The target is a bacterial YebG family protein: MAVITRYVVEHKGVEKFVTADKKEADQYDKMLDVADNLSEYIEGKGIKIEQSVLEELSIMLSKNKDSLSKLLKGITADVLLTEEKADVVDIEAKKAKKA

The starting nanobody, numbered sequentially along its chain: DVQLVESGGGLVQAGGSLRVSCAASGRTLSLNVMGWFRQAPGKEREFVAAISPLGVVTYYADSVKGRFTISRDSAKNTVYLQMNSLKPEDTAVYYCAAEGPGFFGLSPREEAYDYWGQGTQVTVSS

Predicted structure:
């Protein structure tokens, strides 16, 4: 018996994500904008990738932009992937440390 | 609020096939990694398969590779697990799961998944 607000993130007229949290919706919308720009940039550099694969790659890169930044600064993939596995295990502990 | 509801479980003879489905509601999960896990009685829940947001990439546990196929239909907000060449050791409750707010890739770890269904029973008889 409650009124519930939902935010819809659309991409080219297609609903991609729905949430009751406006900040989450805005974050996903921004993530998709970055992914679109990554795809456009890669295509603009002349690399030919099948469209569905390019879209998937661009979304993965956008979602992982912090790790991608570290890679570009010279941190190795092995180190980052090891840290990401540890982060999955310790998510609750890391949230508790934010206080 | 996200709800994941599995269906399609049942009793099947060894060597047979079964397809389980996971319907999501309350939120469109087309941008989420989705996965299947299973839990046999008295055992810990184990990873079965995962699929990328657009369905282009899949990842399987070694024990099911070549026999199981994960797929998704984003228009229906649904994930499928086609299970072929079933063995008695595949008997378990099968759980659908969706990645949490952090994107950890096609992770086999339960901690990467924040949303879980209630499970559907699959029983493979000898």
């Amino acid at each position: 018996m409650a009124v519930i607000t939902r935010y819809v993130v659309e991409h080219k007229g297609v609903e991609k994500f729905v949430t009751a949290d406006k900040k989450e919706a805005d974050q996903y919308d921004k993530m998709l904008d970055v992914a679109d720009n990554l795809s456009e940039y890669i295509e603009g550099k002349g690399i030919k990738i099948e469209q569905s694969v390019l879209e998937e790659l661009s979304i993965m890169l956008s979602k992982n932009k912090d790790s991608l930044s570290k890679l570009l600064k010279g941190i190795t993939a092995d180190v980052l992937l090891t840290e990401e596995k540890a982060d999955v295990v310790d998510i609750e502990a890391k949230k508790a440390k934010k206080a | 609020d996200v709800q994941l509801v599995e269906s399609g479980g049942g009793l099947v003879q060894a060597g047979g096939s079964l397809r389980v489905s996971c319907a999501a509601s309350g939120r469109t999960l087309s941008l989420n990694v989705m996965g299947w896990f299973r839990q046999a009685p008295g055992k810990e829940r184990e990873f079965v398969a995962a699929i990328s947001p657009l369905g282009v990439v899949t990842y399987y546990a070694d024990s099911v590779k070549g026999r199981f196929t994960i797929s998704r239909d984003s228009a229906k907000n649904t994930v499928y697990l086609q299970m072929n060449s079933l063995k008695p050791e595949d008997t378990a409750v099968y759980y659908c799961a969706a990645e949490g707010p952090g994107f950890f890739g096609l992770s086999p770890r339960e901690e990467a998944y924040d949303y879980w269904g209630q499970g559907t029973q699959v029983t493979v008889s000898s």

All structures and binding effects described here are computed predictions, and none has been measured in an experiment.

## Valine at 30

What does S30V do in the binder's CDR1? It is predicted to weaken binding. S30 hydrogen-bonds to the backbone of target K16, a bond valine's side chain cannot make. The variant has no reliable modelled pose, so the cause is uncertain, and the starting sequence remains the working design.

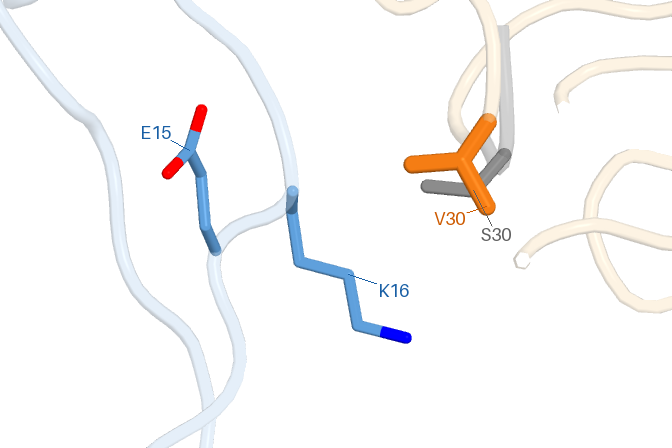
S30V near target E15 and K16, with the old side chain in gray, the new one in orange and target residues in blue. Only one of the repeated predictions is pictured each time, with dashes for its possible hydrogen bonds; some don't hold up in repeat predictions, and the text doesn't count them.

## Glycine at 30

How does S30G fare at the same spot? It is predicted to be neutral and is not kept. Glycine gives up the hydrogen bond and only grazes target K16. That bond therefore seems dispensable, and valine's trouble may lie in its branched, nonpolar bulk.

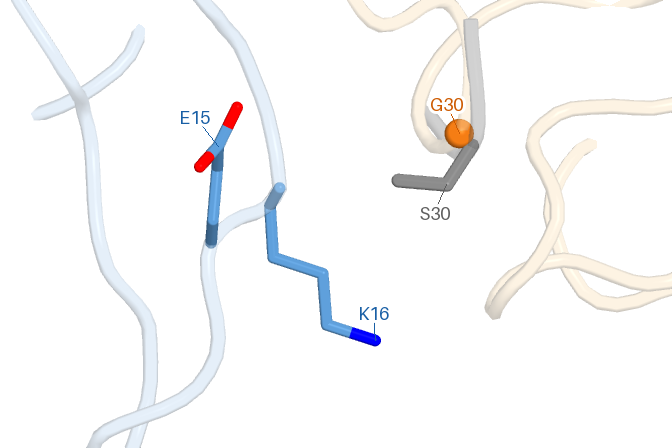
S30G beside target E15 and K16.

## Aspartate at 32

What happens when N32D puts a negative charge in CDR1? Predicted affinity rises, and this becomes the working design. Asparagine only brushes target Y28 and K63, whereas aspartate hydrogen-bonds to Y28, plausibly because a carboxylate is a good acceptor for a tyrosine hydroxyl.

Binder R27 also gains a hydrogen bond to target Y28, and binder T28 bonds to the backbone of target V18. These gains appear to outweigh the packing lost by binder L31 on target K16 and binder L54 on target I59.

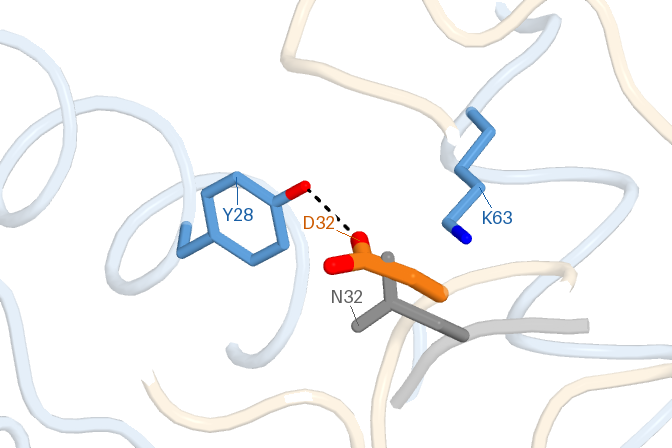
N32D with target Y28 and K63.

## Tyrosine at 53

What is the effect of P53Y in CDR2? It is expected to hurt badly, so proline stays. P53 makes only glancing contact with target E56 and K63, and the tyrosine variant cannot be placed on the target with confidence. Proline may be shaping the loop, or the aromatic ring may lack room.

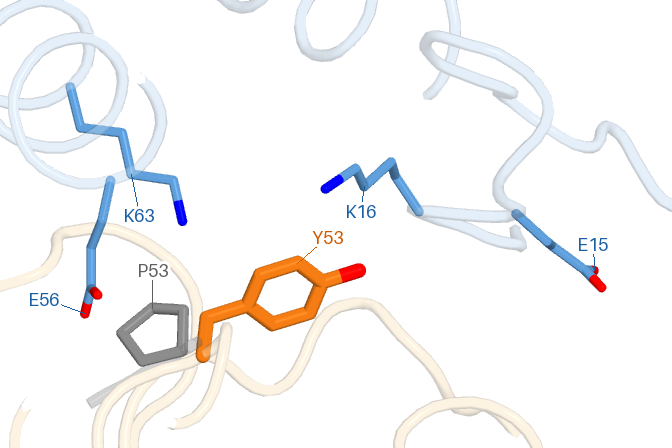
P53Y among target E15, K16, E56 and K63.

## Isoleucine at 32

How does the hydrophobic edit D32I compare? The variant is predicted to bind worse, and D32 is retained. Isoleucine sits loosely by target Y28 and K63 without the hydrogen bond to Y28, and binder R27 loses its own bond to that tyrosine. Binder S30 and L54 regain their earlier contacts, but the site seems to prefer a strong hydrogen-bond acceptor.

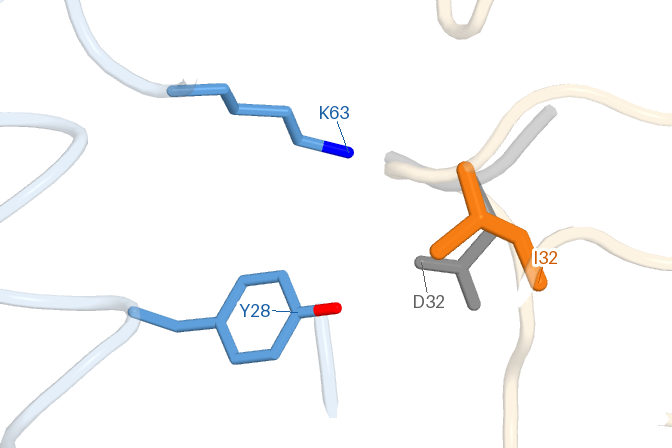
D32I next to target Y28 and K63.

## Aspartate at 59

Does Y59D in CDR2 make a difference? It is predicted to be beneficial and joins the working design. Neither the aromatic residue nor the smaller acidic one holds a lasting contact with the target, so the contacts do not explain the gain.

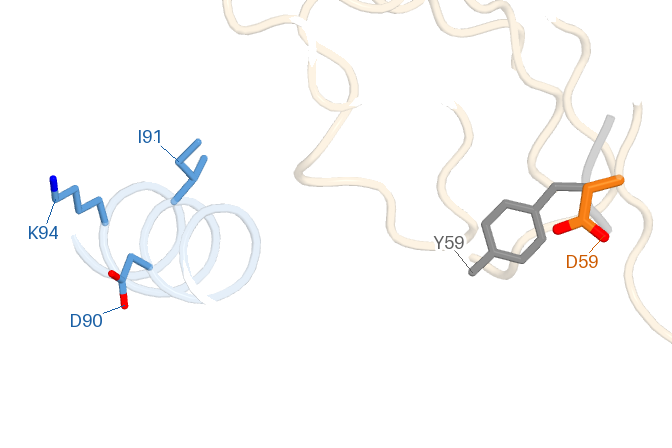
Y59D shown with target D90, I91 and K94.

## Tryptophan at 99

What follows from E99W in CDR3? Predicted affinity falls sharply, and the edit is dropped. E99 forms a salt bridge with target K63, while the variant yields no dependable pose. Tryptophan removes the charge and adds considerable bulk, and either could be responsible.

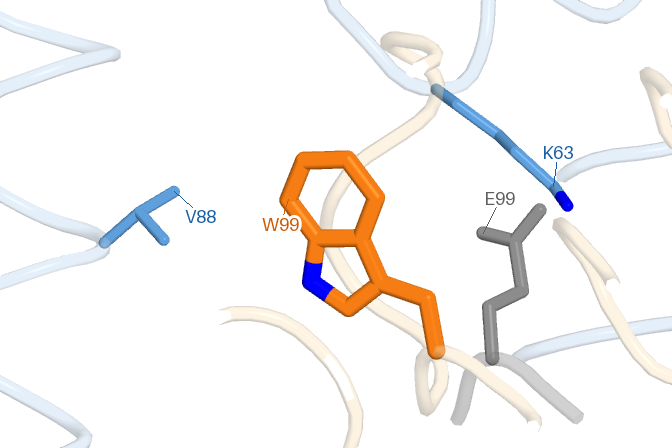
E99W with target K63 and V88.

## Glycine at 103, phenylalanine at 113

What do the CDR3 edits F103G+Y113F do together? The pair is predicted to be neutral and is not carried forward. F103 rests against target Y28, M31 and K63, whereas glycine only skims K63 and N64. Y113F removes a hydroxyl and a faint contact with target K95.

Meanwhile, binder P101 settles against target Q27 and Y28, and binder D32 takes over from E99 in the salt bridge to target K63. This rearrangement may offset the missing ring, though the effects of the two edits cannot be separated.

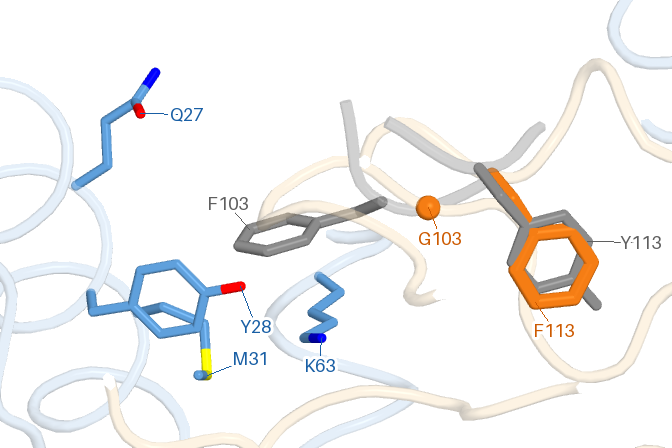
F103G+Y113F with target Q27, Y28, M31 and K63.

## Leucine at 109

How does R109L in CDR3 turn out? It is predicted to strengthen binding and enters the working design. Arginine lies against target V88 and forms a salt bridge with target E92, while leucine hardly reaches V88. These contacts do not account for the improvement, but they show that a modelled salt bridge is not always worth preserving.

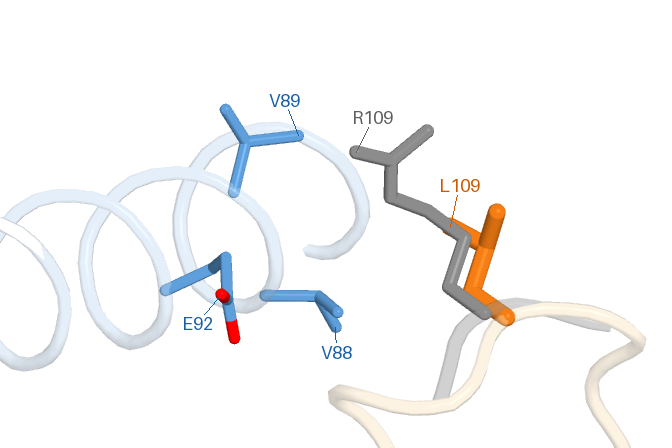
R109L near target V88, V89 and E92.

## Leucine at 103

What does F103L do to binding? It is expected to hurt, and the working design is unchanged. The ring's packing against target Y28, M31 and K63 gives way to a hydrogen bond from leucine's backbone to K63. Binder E99 also loses its salt bridge to that lysine.

Losing the ring is probably not the whole explanation, since the variant containing F103G holds level. There, binder D32 picks up the salt bridge, and here it does not.

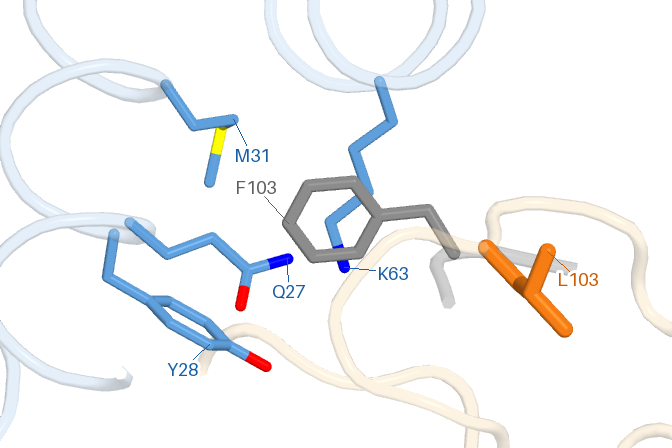
F103L alongside target Q27, Y28, M31 and K63.

## Isoleucine at 56, tyrosine at 103

What comes of editing CDR2 and CDR3 at once with V56I+F103Y? The variant is predicted to bind better, and both edits pass into the working design. The larger isoleucine keeps valine's packing against target V53 and E56 but loses its backbone hydrogen bond to E56. Tyrosine leaves the target patch of Y28, M31 and K63 and leans on V88.

Binder D32 now presses against target Y28 and replaces binder E99 as the salt-bridge partner of target K63. That closer fit may contribute, but neither edit can be credited alone.

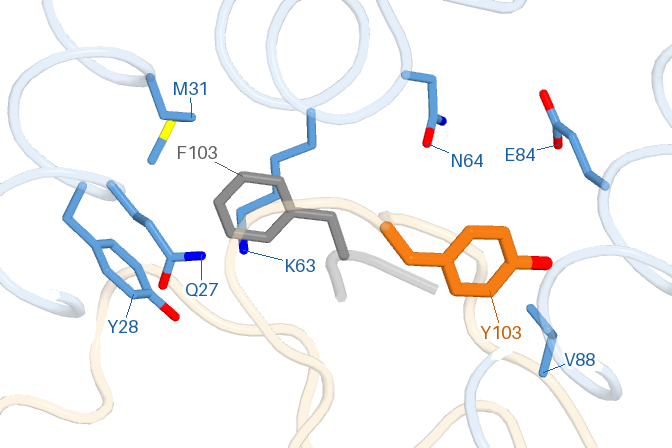
F103Y with target Q27, Y28, M31, K63, N64, E84 and V88.

## Glycine at 101

How does CDR3 respond to P101G? The edit is predicted to be strongly deleterious and is discarded. Proline's ring nestles against target Q27 and Y28, while glycine offers a backbone hydrogen bond to Y28. Binder G100 also loses its backbone bond to target K63. Proline probably supplies both a packing surface and stiffness that positions its neighbours.

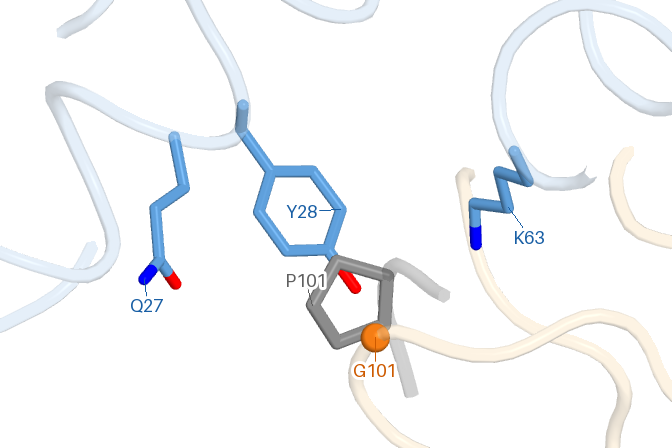
P101G beside target Q27, Y28 and K63.

## Glycine at 101, arginine at 105

And what about P101G+G105R? Predicted affinity falls relative to the working design, so neither edit is kept. G101 trades proline's packing for a backbone hydrogen bond to target Q27, and binder G100 again loses its bond to target K63. R105 reaches target V88, where glycine has no stable contact, while binder Y103 loses its hold there. The drop is smaller than with P101G alone, perhaps because a more flexible loop can make some use of arginine.

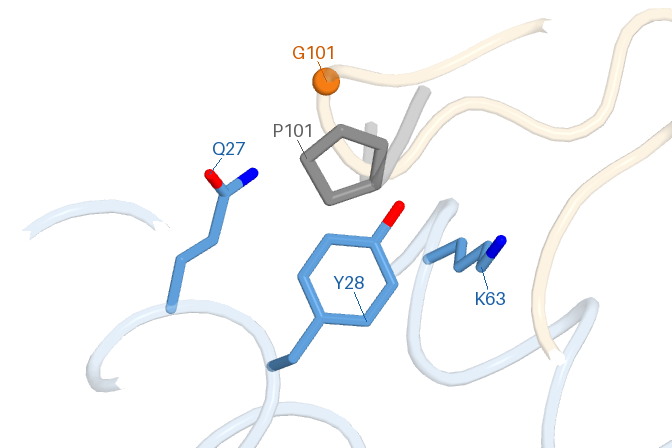
The P101G edit of the pair, with target Q27, Y28 and K63.

## Proline at 33

What does V33P bring to CDR1? It is predicted to weaken binding greatly, and valine stays. Both residues make only slight contact with target K63, and the losses appear in CDR3: binder G100 loses its bond to K63, and binder F104 comes away from target E56 and I59. Proline restricts the backbone and lacks an amide hydrogen, which may disturb how one loop supports another.

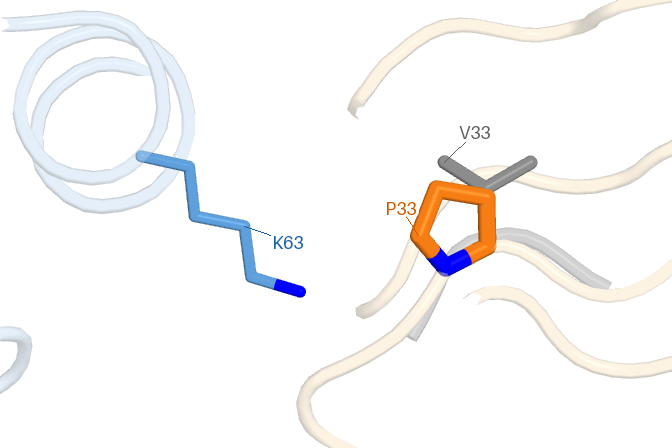
V33P near target K63.

## Arginine at 105

What does G105R do on its own? The variant is predicted to bind far worse and is set aside. Arginine again meets target V88, but binder D32 stops packing against target Y28, binder L54 leaves target S52, and binder G100 loses its bond to target K63. Other contacts gained in CDR2 do not appear to compensate. With the rigid P101 in place, the loop may need glycine's small size or backbone freedom at 105.

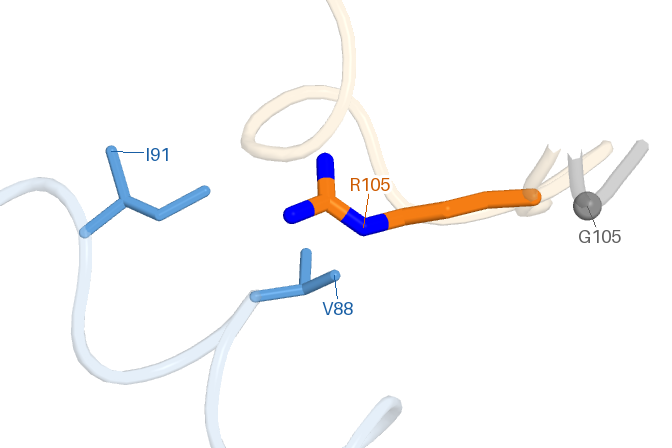
G105R with target V88 and I91.

## Serine at 112

Does adding a hydroxyl through A112S in CDR3 matter? It is predicted to be deleterious, so alanine remains. Its methyl group sits against target V88, which serine scarcely contacts, and binder F104 loses its contacts with target I59 and N64. A polar hydroxyl is probably a poorer match for valine's nonpolar surface.

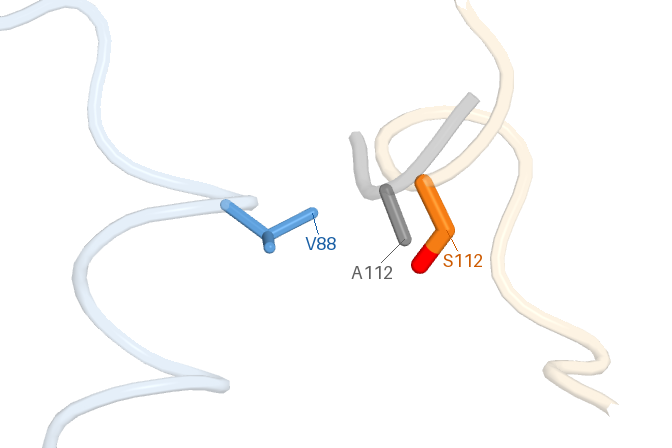
A112S next to target V88.

## Leucine at 104

What is the result of F104L in CDR3? Predicted affinity falls steeply, and phenylalanine is retained. F104 lies across target E56, I59, M60 and K63, and its backbone hydrogen-bonds to target N64. Leucine has only a marginal contact with target E84, and binder I56 and G100 lose contacts too. The broad, flat ring seems to cover this helical surface in a way leucine cannot.

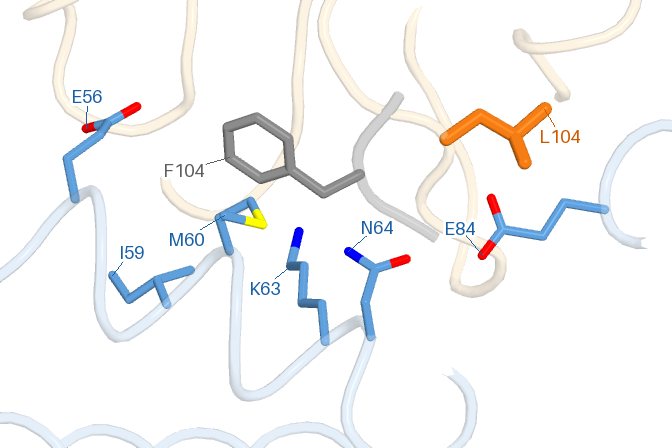
F104L with target E56, I59, M60, K63, N64 and E84.

## The resulting design

The best design overall carries N32D+V56I+Y59D+F103Y+R109L. It is predicted to bind far better than the starting nanobody, with moderate confidence in its modelled interface.

Its sequence is: DVQLVESGGGLVQAGGSLRVSCAASGRTLSLDVMGWFRQAPGKEREFVAAISPLGIVTDYADSVKGRFTISRDSAKNTVYLQMNSLKPEDTAVYYCAAEGPGYFGLSPLEEAYDYWGQGTQVTVSS

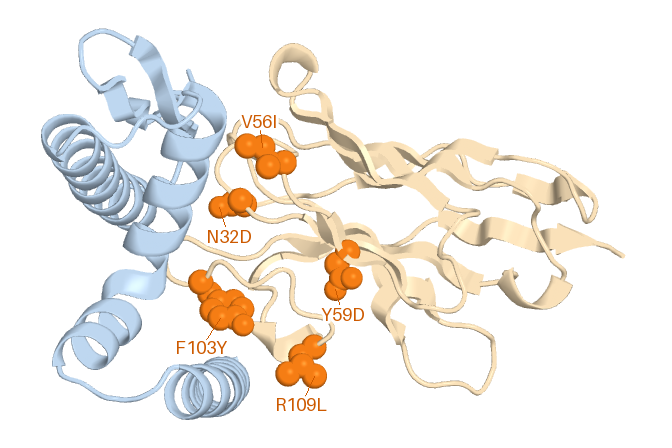
The whole final complex, with the target in pale blue, the binder in pale orange and side chains that differ from the start as orange spheres.

## What this target wants

The predictions favor a binder that engages target Y28 and the helix running from E56 to N64. In CDR1, they favor aspartate at 32, which can pair with both target Y28 and K63. Binder R27, T28 and L31, though never varied, extend the modelled interface over target F17, V18, E24 and L32. In CDR2, binder S52 hydrogen-bonds to target E56, with the aliphatic L54 and I56 packed around it.

In CDR3, the predictions favor proline at 101 against target Q27 and Y28, phenylalanine at 104 across the helix, glycine at 105, and a small nonpolar residue at 112 against target V88. Binder Y103 is favored together with I56, while D59 and L109 are favored for reasons the contacts leave open.

The edits to avoid, by these predictions, are large aromatics at binder positions 53 and 99, branched hydrophobic residues at 30 and 32, leucine at 103 or 104, serine at 112, and changes likely to alter loop shape, such as V33P, P101G and G105R.